# Substitutions in a minibinder against an Activator of Hsp90 ATPase homologue

The target is the Activator of Hsp90 ATPase homologue 1/2-like C-terminal domain-containing protein from Actinomycetes.

Target sequence: MIETASTSVTHSVDVAAPAEHVFDVFTGQMNTWWDPTHHLLPGTVEMLVEPFVGGAITDVAADGSRCTWARVLAFDPPTHFAFSWNINLRWEIETDSERCSEVHVSFEATSETSTRVVLEHRHLDRHGEGWESMHDAVGGPDGWVRGLTRFAQTAARS

Starting binder sequence: MPKNLEKYSPQIQAVYLQLLETLKNLDEEEQEKFFKIIREYKDTQDFDGLFDKVMKLKSKHKMSPFMIRNILRFYADDPEFRKMVEEIIQ

The two are predicted to dock like this:
Amino acid sequence: MIETASTSVTHSVDVAAPAEHVFDVFTGQMNTWWDPTHHLLPGTVEMLVEPFVGGAITDVAADGSRCTWARVLAFDPPTHFAFSWNINLRWEIETDSERCSEVHVSFEATSETSTRVVLEHRHLDRHGEGWESMHDAVGGPDGWVRGLTRFAQTAARS
Amino acid sequence: MPKNLEKYSPQIQAVYLQLLETLKNLDEEEQEKFFKIIREYKDTQDFDGLFDKVMKLKSKHKMSPFMIRNILRFYADDPEFRKMVEEIIQ
């Protein structure tokens, strides 16, 4: 058997809220749940998601500085949201779209008041030689596990 | 905590708080290693080699690569931030 290293990371959380609300918090209220120590742009006070394919995801600081770190690949409320990860192995903006991984998020209603959110960070090998460091970072305890835990708490009560 | 943190730019304030959070996650021996690494980065600009060393430091919590990248860059490039860091060390 030939084994290949996983090039993706998958995490899920259950959120005690309807799928439409959960989708809206994830996409429309990103700065309410994003860990402030994880902003690519230091001093970010706002995160803006343009809600359409090709739209930007942008950090905005108080002085008006901006950092666009993702592009929307799918925006299908309330079930699917996807964006490119335009962050390189030095944790700076990646300008080559062929070297960007992808984040795909599904929102599955499990009842009228509950939703299962599954996040898959795909194609991590696109970052090139050394891509395993990105895989381990986003798949580690301070990666999406921490981010989705914050998200689930925020969305359940907002 | 430096006096009058509010007088610094929002970016310097944010990176300084990232530094404090990083130090909270390191014991005394690891903090000494961390400060040697950020000073070495300023002198060599060897991001990949020194970033890897920082990310391997053991603590109760894993360190955020965003925070580490910011600390390295600001210490190397911003004299105000560098002065704030040196006041913590001594």
């Amino acid at each position: 058997m030939i084994e290949t290293a996983s090039t993706s990371v998958t995490h899920s959380v259950d959120v005690a809220a309807p799928a439409e609300h959960v989708f809206d918090v994830f996409t429309g209220q990103m700065n309410t749940w994003w860990d402030p120590t994880h902003h690519l742009l230091p001093g970010t006070v706002e995160m803006l998601v343009e809600p359409f394919v090709g739209g930007a995801i942008t950090d905005v600081a108080a002085d008006g500085s901006r950092c666009t770190w993702a592009r929307v690949l799918a925006f299908d409320p309330p079930t699917h949201f996807a964006f490119s990860w335009n962050i390189n192995l030095r944790w700076e903006i990646e300008t080559d779209s062929e070297r960007c991984s992808e984040v795909h998020v599904s929102f599955e209603a499990t009842s009228e008041t509950s939703t299962r959110v599954v996040l898959e960070h795909r194609h991590l090998d696109r970052h090139g030689e050394g891509w395993e460091s990105m895989h381990d970072a986003v798949g580690g305890p301070d990666g999406w596990v921490r981010g989705l835990t914050r998200f689930a708490q925020t969305a359940a009560r907002s | 905590m430096p006096k009058n943190l509010e007088k610094y730019s929002p970016q310097i304030q944010a990176v300084y708080l990232q530094l404090l959070e990083t130090l909270k996650n390191l014991d005394e021996e690891e903090q000494e290693k961390f400060f040697k690494i950020i000073r070495e980065y300023k002198d060599t600009q060897d991001f990949d080699g020194l970033f890897d060393k920082v990310m391997k430091l053991k603590s109760k919590h894993k360190m955020s690569p965003f925070m580490i990248r910011n600390i390295l860059r600001f210490y190397a490039d911003d004299p105000e931030f560098r002065k704030m860091v040196e006041e913590i060390i001594q």

Every structure, gain and loss described here is a computational estimate, not a measurement.

## Aspartate in place of Lys60

Aspartate in place of the binder's Lys60 is predicted to improve binding, and this mutant becomes the baseline. Neither side chain at this loop position keeps a contact with the target, so the contacts do not explain the gain.

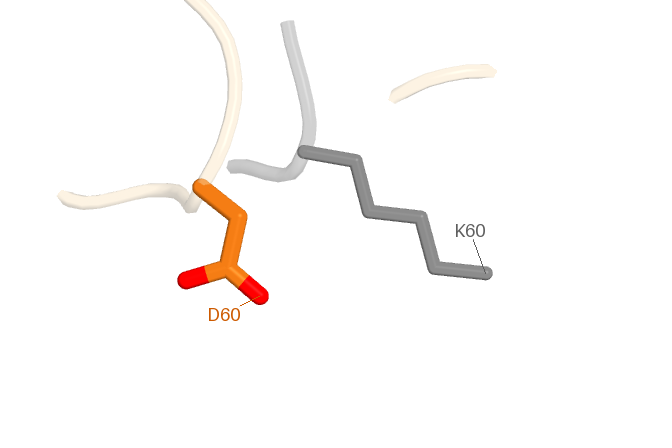
Aspartate (orange) in place of Lys60 (gray), with the old binder laid onto the new pose; target residues, blue in close-ups, are too distant to appear. These views use one predicted model apiece and draw its polar contacts as dashes; the text follows the consensus of the predictions, so the two can differ.

## Valine in place of Lys62, glutamate in place of Arg69

With valine at loop position 62 and glutamate at position 69 in helix 4, predicted binding is greatly reduced. The baseline stays. Its Lys62 rests against target Pro141, while Arg69 lies against target Trp91 and hydrogen-bonds to the backbones of Leu40 and Trp91. The mutant cannot be placed reliably. Glutamate cannot donate those hydrogen bonds, a plausible cause, although valine may contribute.

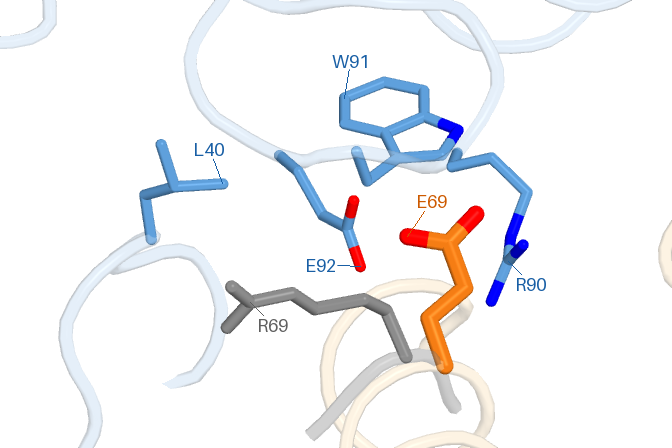
Glutamate in place of Arg69, with target Leu40, Arg90, Trp91 and Glu92.

## Leucine, lysine, lysine and serine in place of Lys42, Met55, Asp60 and Met67

Together, leucine at 42, lysine at 55 and 60, and serine at 67 are expected to help, and all enter the baseline. Binder positions 42 and 60 have no lasting target contact before or after. Lys55 in helix 3 newly grazes target Ser133, and Ser67 in helix 4 only brushes target Thr37, where methionine packs more fully. No single substitution can take the credit, including the return to Lys60.

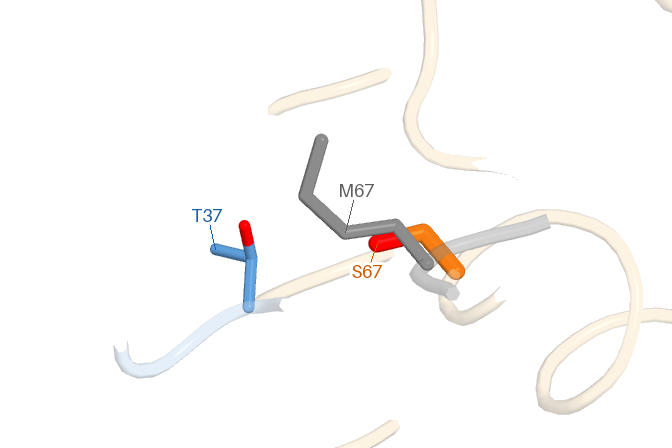
Serine in place of Met67, with target Thr37.

## Tyrosine in place of Phe47

Tyrosine in place of Phe47 in helix 3 is predicted to be very harmful and is not kept. Phenylalanine lies against target Arg90, whereas tyrosine holds no stable contact. The only addition is a hydroxyl group, which suggests that the site lacks either room or a hydrogen-bonding partner for it.

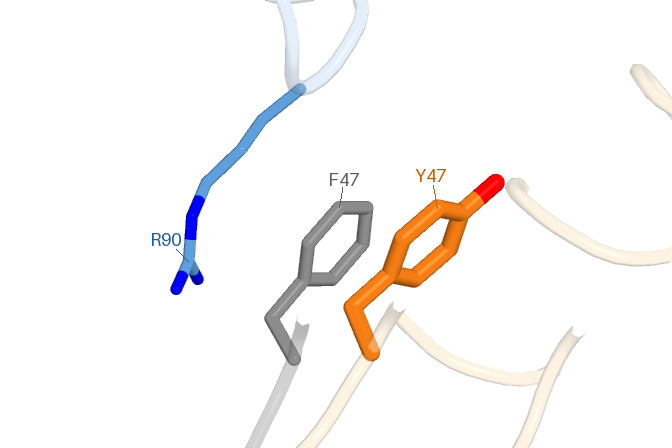
Tyrosine in place of Phe47, with target Arg90.

## Phenylalanine in place of Ala14, isoleucine in place of Phe66

With phenylalanine at 14 in helix 1 and isoleucine at 66 in helix 4, the modelled interface deteriorates sharply. In the baseline, which stands, Ala14 meets target Pro42 and Phe66 nestles among target His38, His39, Leu40, Ile87 and Trp91. The mutant docks differently, with Phe14 on target Phe52 and Ile66 on target Asp24, Gly28 and Gln29. Crowding at 14 or loss of the flat ring at 66 could each disfavor the original arrangement.

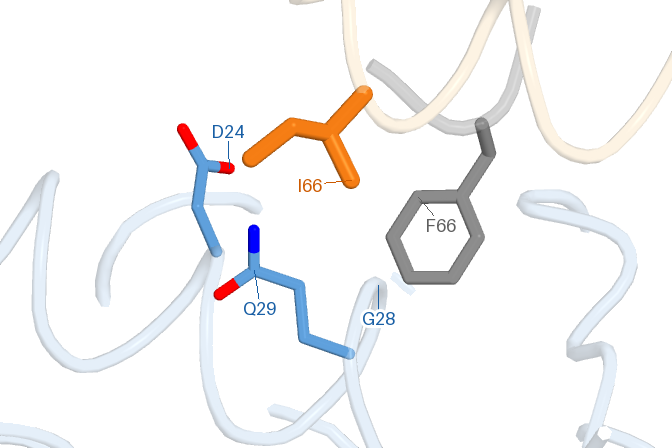
Isoleucine in place of Phe66, with the old binder laid onto the new pose beside target Asp24, Gly28 and Gln29.

## Asparagine in place of Gln11 and Lys62

Asparagine at both 11 and 62 is expected to hurt badly, so neither is retained. In the baseline, Gln11 in helix 1 sits against target Pro42, and Lys62 skims target Asp142. The mutant has no dependable docked position. Asparagine is a methylene shorter than glutamine and may fall short of the proline, but its effect cannot be separated from the loop substitution.

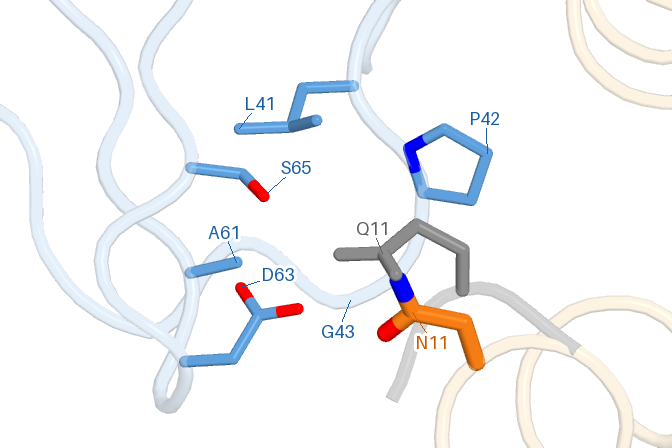
Asparagine in place of Gln11, overlaid on the baseline pose with target Leu41, Pro42, Gly43, Ala61, Asp63 and Ser65.

## Histidine in place of Phe51

Histidine in place of Phe51 in helix 3 is predicted to impair binding, and phenylalanine stays. Its ring packs against target Trp91, which the smaller, more polar histidine hardly reaches. Binder Asn70 and Phe74 also lose their contacts with target Pro42, suggesting that Phe51 helps position helix 4.

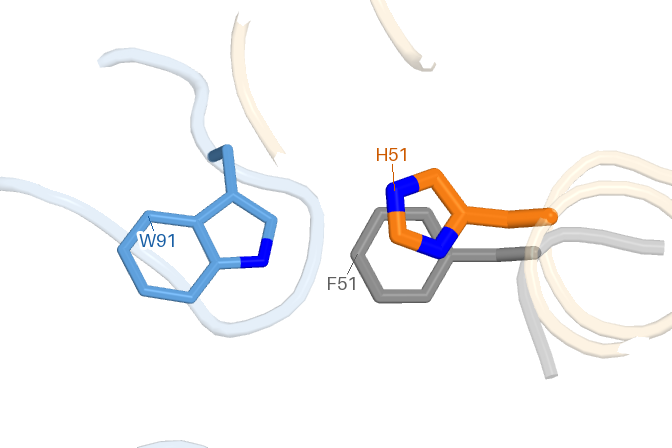
Histidine in place of Phe51, with target Trp91.

## Valine, valine, tyrosine and histidine in place of Ala14, Thr22, Leu42 and Asn70

When valine at 14 and 22 joins tyrosine at 42 and histidine at 70, predicted binding is much reduced, and the baseline holds. Binder positions 22 and 42 remain without steady contacts. Val14 keeps target Pro42 and adds Gly43. Like asparagine, His70 touches target Pro42 and hydrogen-bonds to the His39 backbone, but it also bonds to the Leu40 backbone.

Meanwhile, binder Arg69 gives up its backbone bonds to target Leu40 and Trp91 and forms a salt bridge with Glu92. The new contacts may come at the cost of more valuable ones, though the responsible substitution is not isolated.

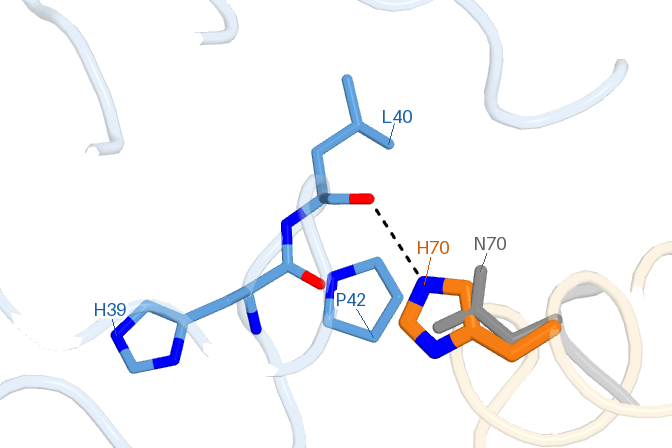
Histidine in place of Asn70, with target His39, Leu40 and Pro42.

## Serine, asparagine, glycine and tryptophan in place of Val15, Gln18, Phe47 and Phe66

Serine at 15, asparagine at 18, glycine at 47 and tryptophan at 66 are jointly predicted to be very harmful and are dropped. In the baseline, Val15 meets target Pro42, Gln18 grazes target Thr37, Phe47 lies on target Arg90, and Phe66 occupies the patch around target Leu40. No trustworthy complex emerges for the mutant. Serine and glycine remove nonpolar surface, while tryptophan may be too bulky; any of these could matter.

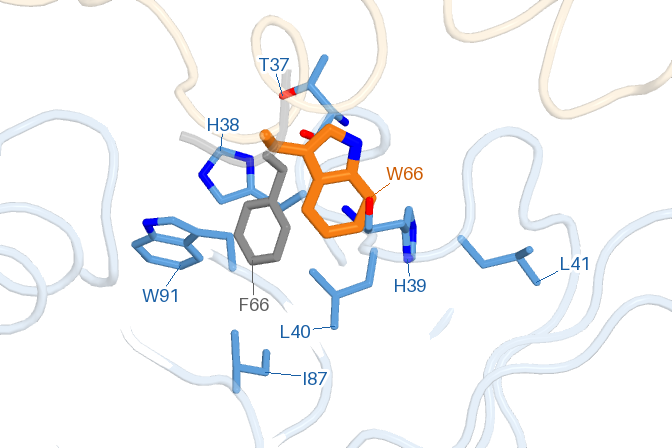
Tryptophan in place of Phe66, overlaid on the baseline pose with target residues including His38, His39, Leu40, Ile87 and Trp91.

## Tyrosine in place of Phe66, glutamate in place of Arg69

Tyrosine at 66 with glutamate at 69 is predicted to impair binding severely, leaving the baseline as it is. Phe66 and Arg69 both engage target Leu40 and Trp91, whereas the mutant's placement is uncertain. Both mutants carrying Glu69 fare poorly, perhaps through lost hydrogen bonds and repulsion from target Glu92, but neither tests it alone.

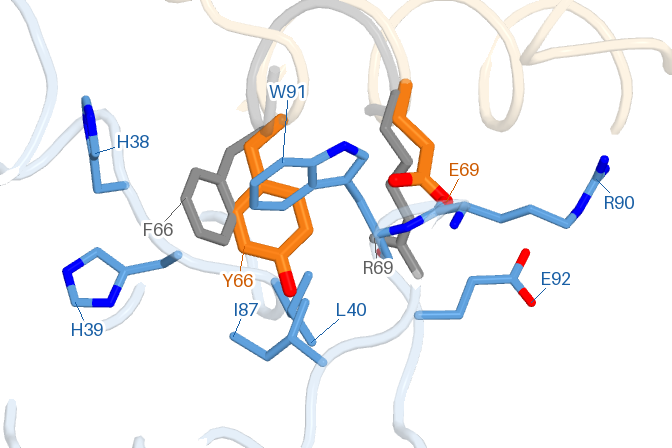
Tyrosine and glutamate in place of Phe66 and Arg69, overlaid on the baseline pose with target His38, His39, Leu40, Ile87, Arg90, Trp91 and Glu92.

## Histidine in place of Pro10, tyrosine in place of Asp48, Lys55 and Arg73

Histidine at 10 with tyrosine at 48, 55 and 73 is expected to hurt greatly, and none is carried forward. In the baseline, Pro10 rests on target Asp63 and Lys55 brushes target Ser133, while Asp48 and Arg73 form salt bridges with target Arg90 and Glu92, respectively. The mutant finds no convincing fit. Neutral tyrosines cannot preserve those charge pairs, which may explain part of the loss.

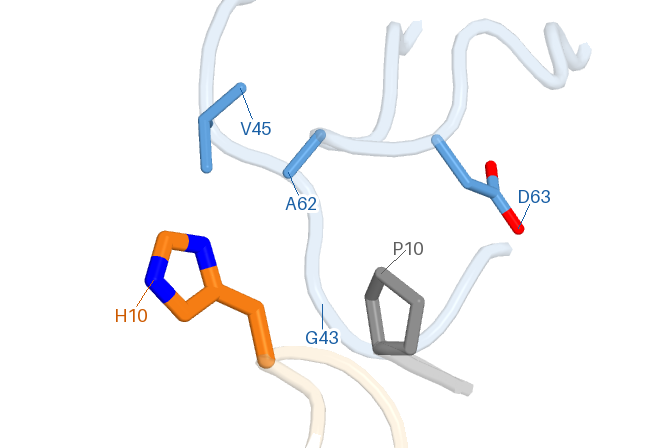
Histidine in place of Pro10, with target Gly43, Val45, Ala62 and Asp63.

## Histidine in place of Phe74

With histidine in place of Phe74 in helix 4, the modelled interface deteriorates greatly, so phenylalanine remains. Phe74 lies against target Pro42, but the mutant adopts another orientation, with His74 against target Glu50. The proline's nonpolar ring probably needs a more hydrophobic partner than histidine.

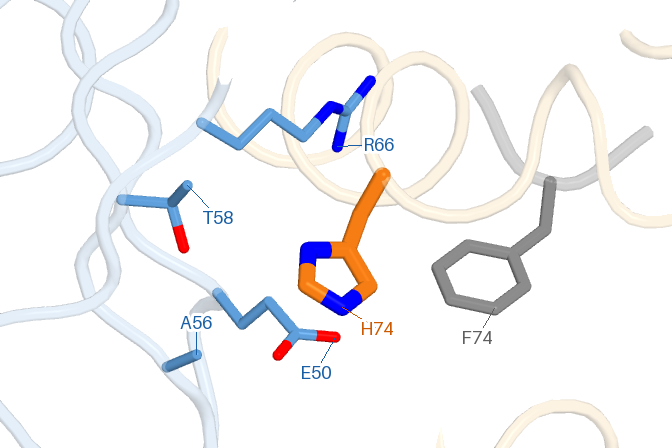
Histidine in place of Phe74, with the old binder laid onto the new pose beside target Glu50, Ala56, Thr58 and Arg66.

## Asparagine in place of Thr22, aspartate in place of Lys60

Asparagine at 22 in helix 1 and aspartate at loop position 60 are together predicted to be helpful, and this mutant becomes the baseline. Neither position holds a target contact before or after, leaving the gain structurally unexplained. The result agrees with the earlier test of Asp60 alone, but the contribution of Asn22 is unknown.

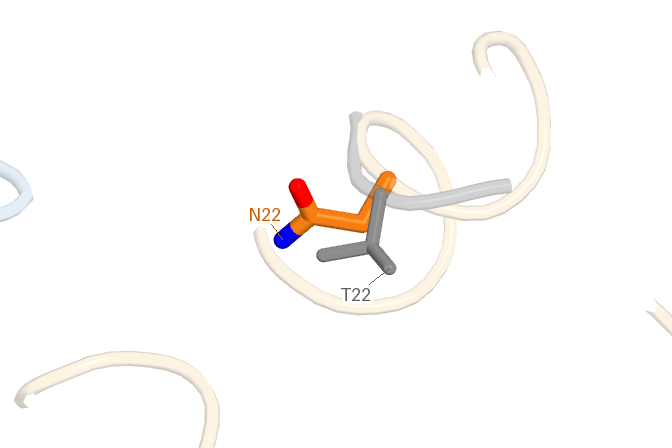
Asparagine in place of Thr22, with no target residue near enough to draw.

## Asparagine in place of Gln18, glutamate in place of Tyr41

With asparagine at 18 in helix 1 and glutamate at 41 in helix 2, predicted binding is strongly reduced, and the baseline stays. Gln18 lightly touches target Pro36 and Thr37, while asparagine reaches only Thr37. Glutamate loses tyrosine's faint contact with target Arg90.

Elsewhere, binder Phe66 gains target Trp85, and binder Arg69 loses its bond to the target's Leu40 backbone and takes over the Glu92 salt bridge from binder Arg73. This rearrangement may matter more than the small local losses.

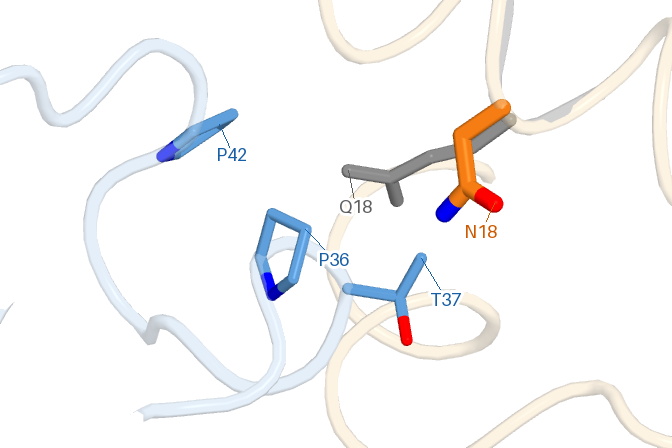
Asparagine in place of Gln18, with target Pro36, Thr37 and Pro42.

## Arginine in place of Tyr41

Arginine in place of Tyr41 is predicted to be highly harmful and is not adopted. Tyrosine only skims target Arg90, yet the mutant has no reliable placement. Charge repulsion is possible, but the mutant containing glutamate here also fares poorly. Loss of a ring that supports the binder's own packing would fit both results.

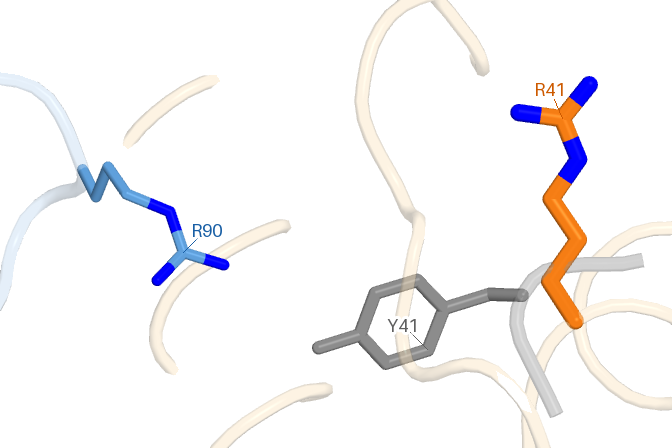
Arginine in place of Tyr41, overlaid on the baseline pose with target Arg90.

## The resulting design and what the target favors

The best design carries asparagine in place of Thr22, leucine in place of Lys42, lysine in place of Met55, aspartate in place of Lys60 and serine in place of Met67. Its predicted binding is greatly improved over the start, and its interface is modelled with confidence.

Final sequence: MPKNLEKYSPQIQAVYLQLLENLKNLDEEEQEKFFKIIREYLDTQDFDGLFDKVKKLKSDHKMSPFSIRNILRFYADDPEFRKMVEEIIQ

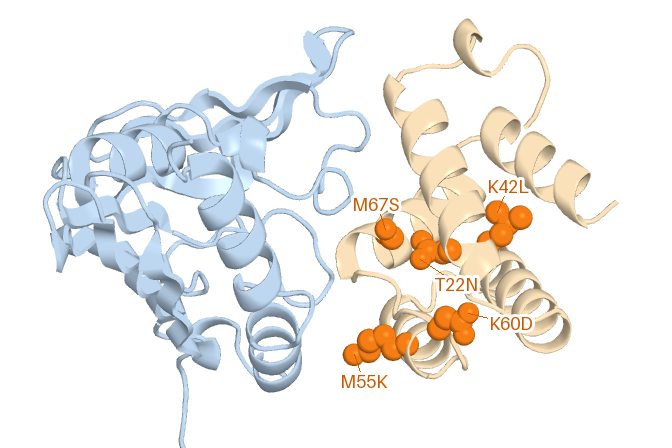
The final complex, with the target pale blue, the binder pale orange and side chains that differ from the start as orange spheres.

The predictions favor preserving the central contacts, since the gains come from substitutions at or beyond the interface's edge. Among these, only Asp60 has support on its own.

They favor phenylalanine at binder position 47 against target Arg90, at 51 against Trp91 and at 74 against Pro42, each supported by a single substitution. Binder Phe66 suits the patch formed by target His38, His39, Leu40, Ile87 and Trp91, and binder Gln11, Ala14 and Val15 gather around target Pro42, although this evidence comes from combined substitutions.

For polar contacts, the favored designs keep the hydrogen-bond donors Arg69, facing the backbones of target Leu40 and Trp91, and Asn70, facing that of target His39. They also pair an acidic residue at binder position 48 with target Arg90, and a basic one at 73 with target Glu92. The predictions argue against making the contacting phenylalanines more polar, putting a charge in place of binder Tyr41, or accepting new contacts that cost binder Arg69 its backbone hydrogen bonds.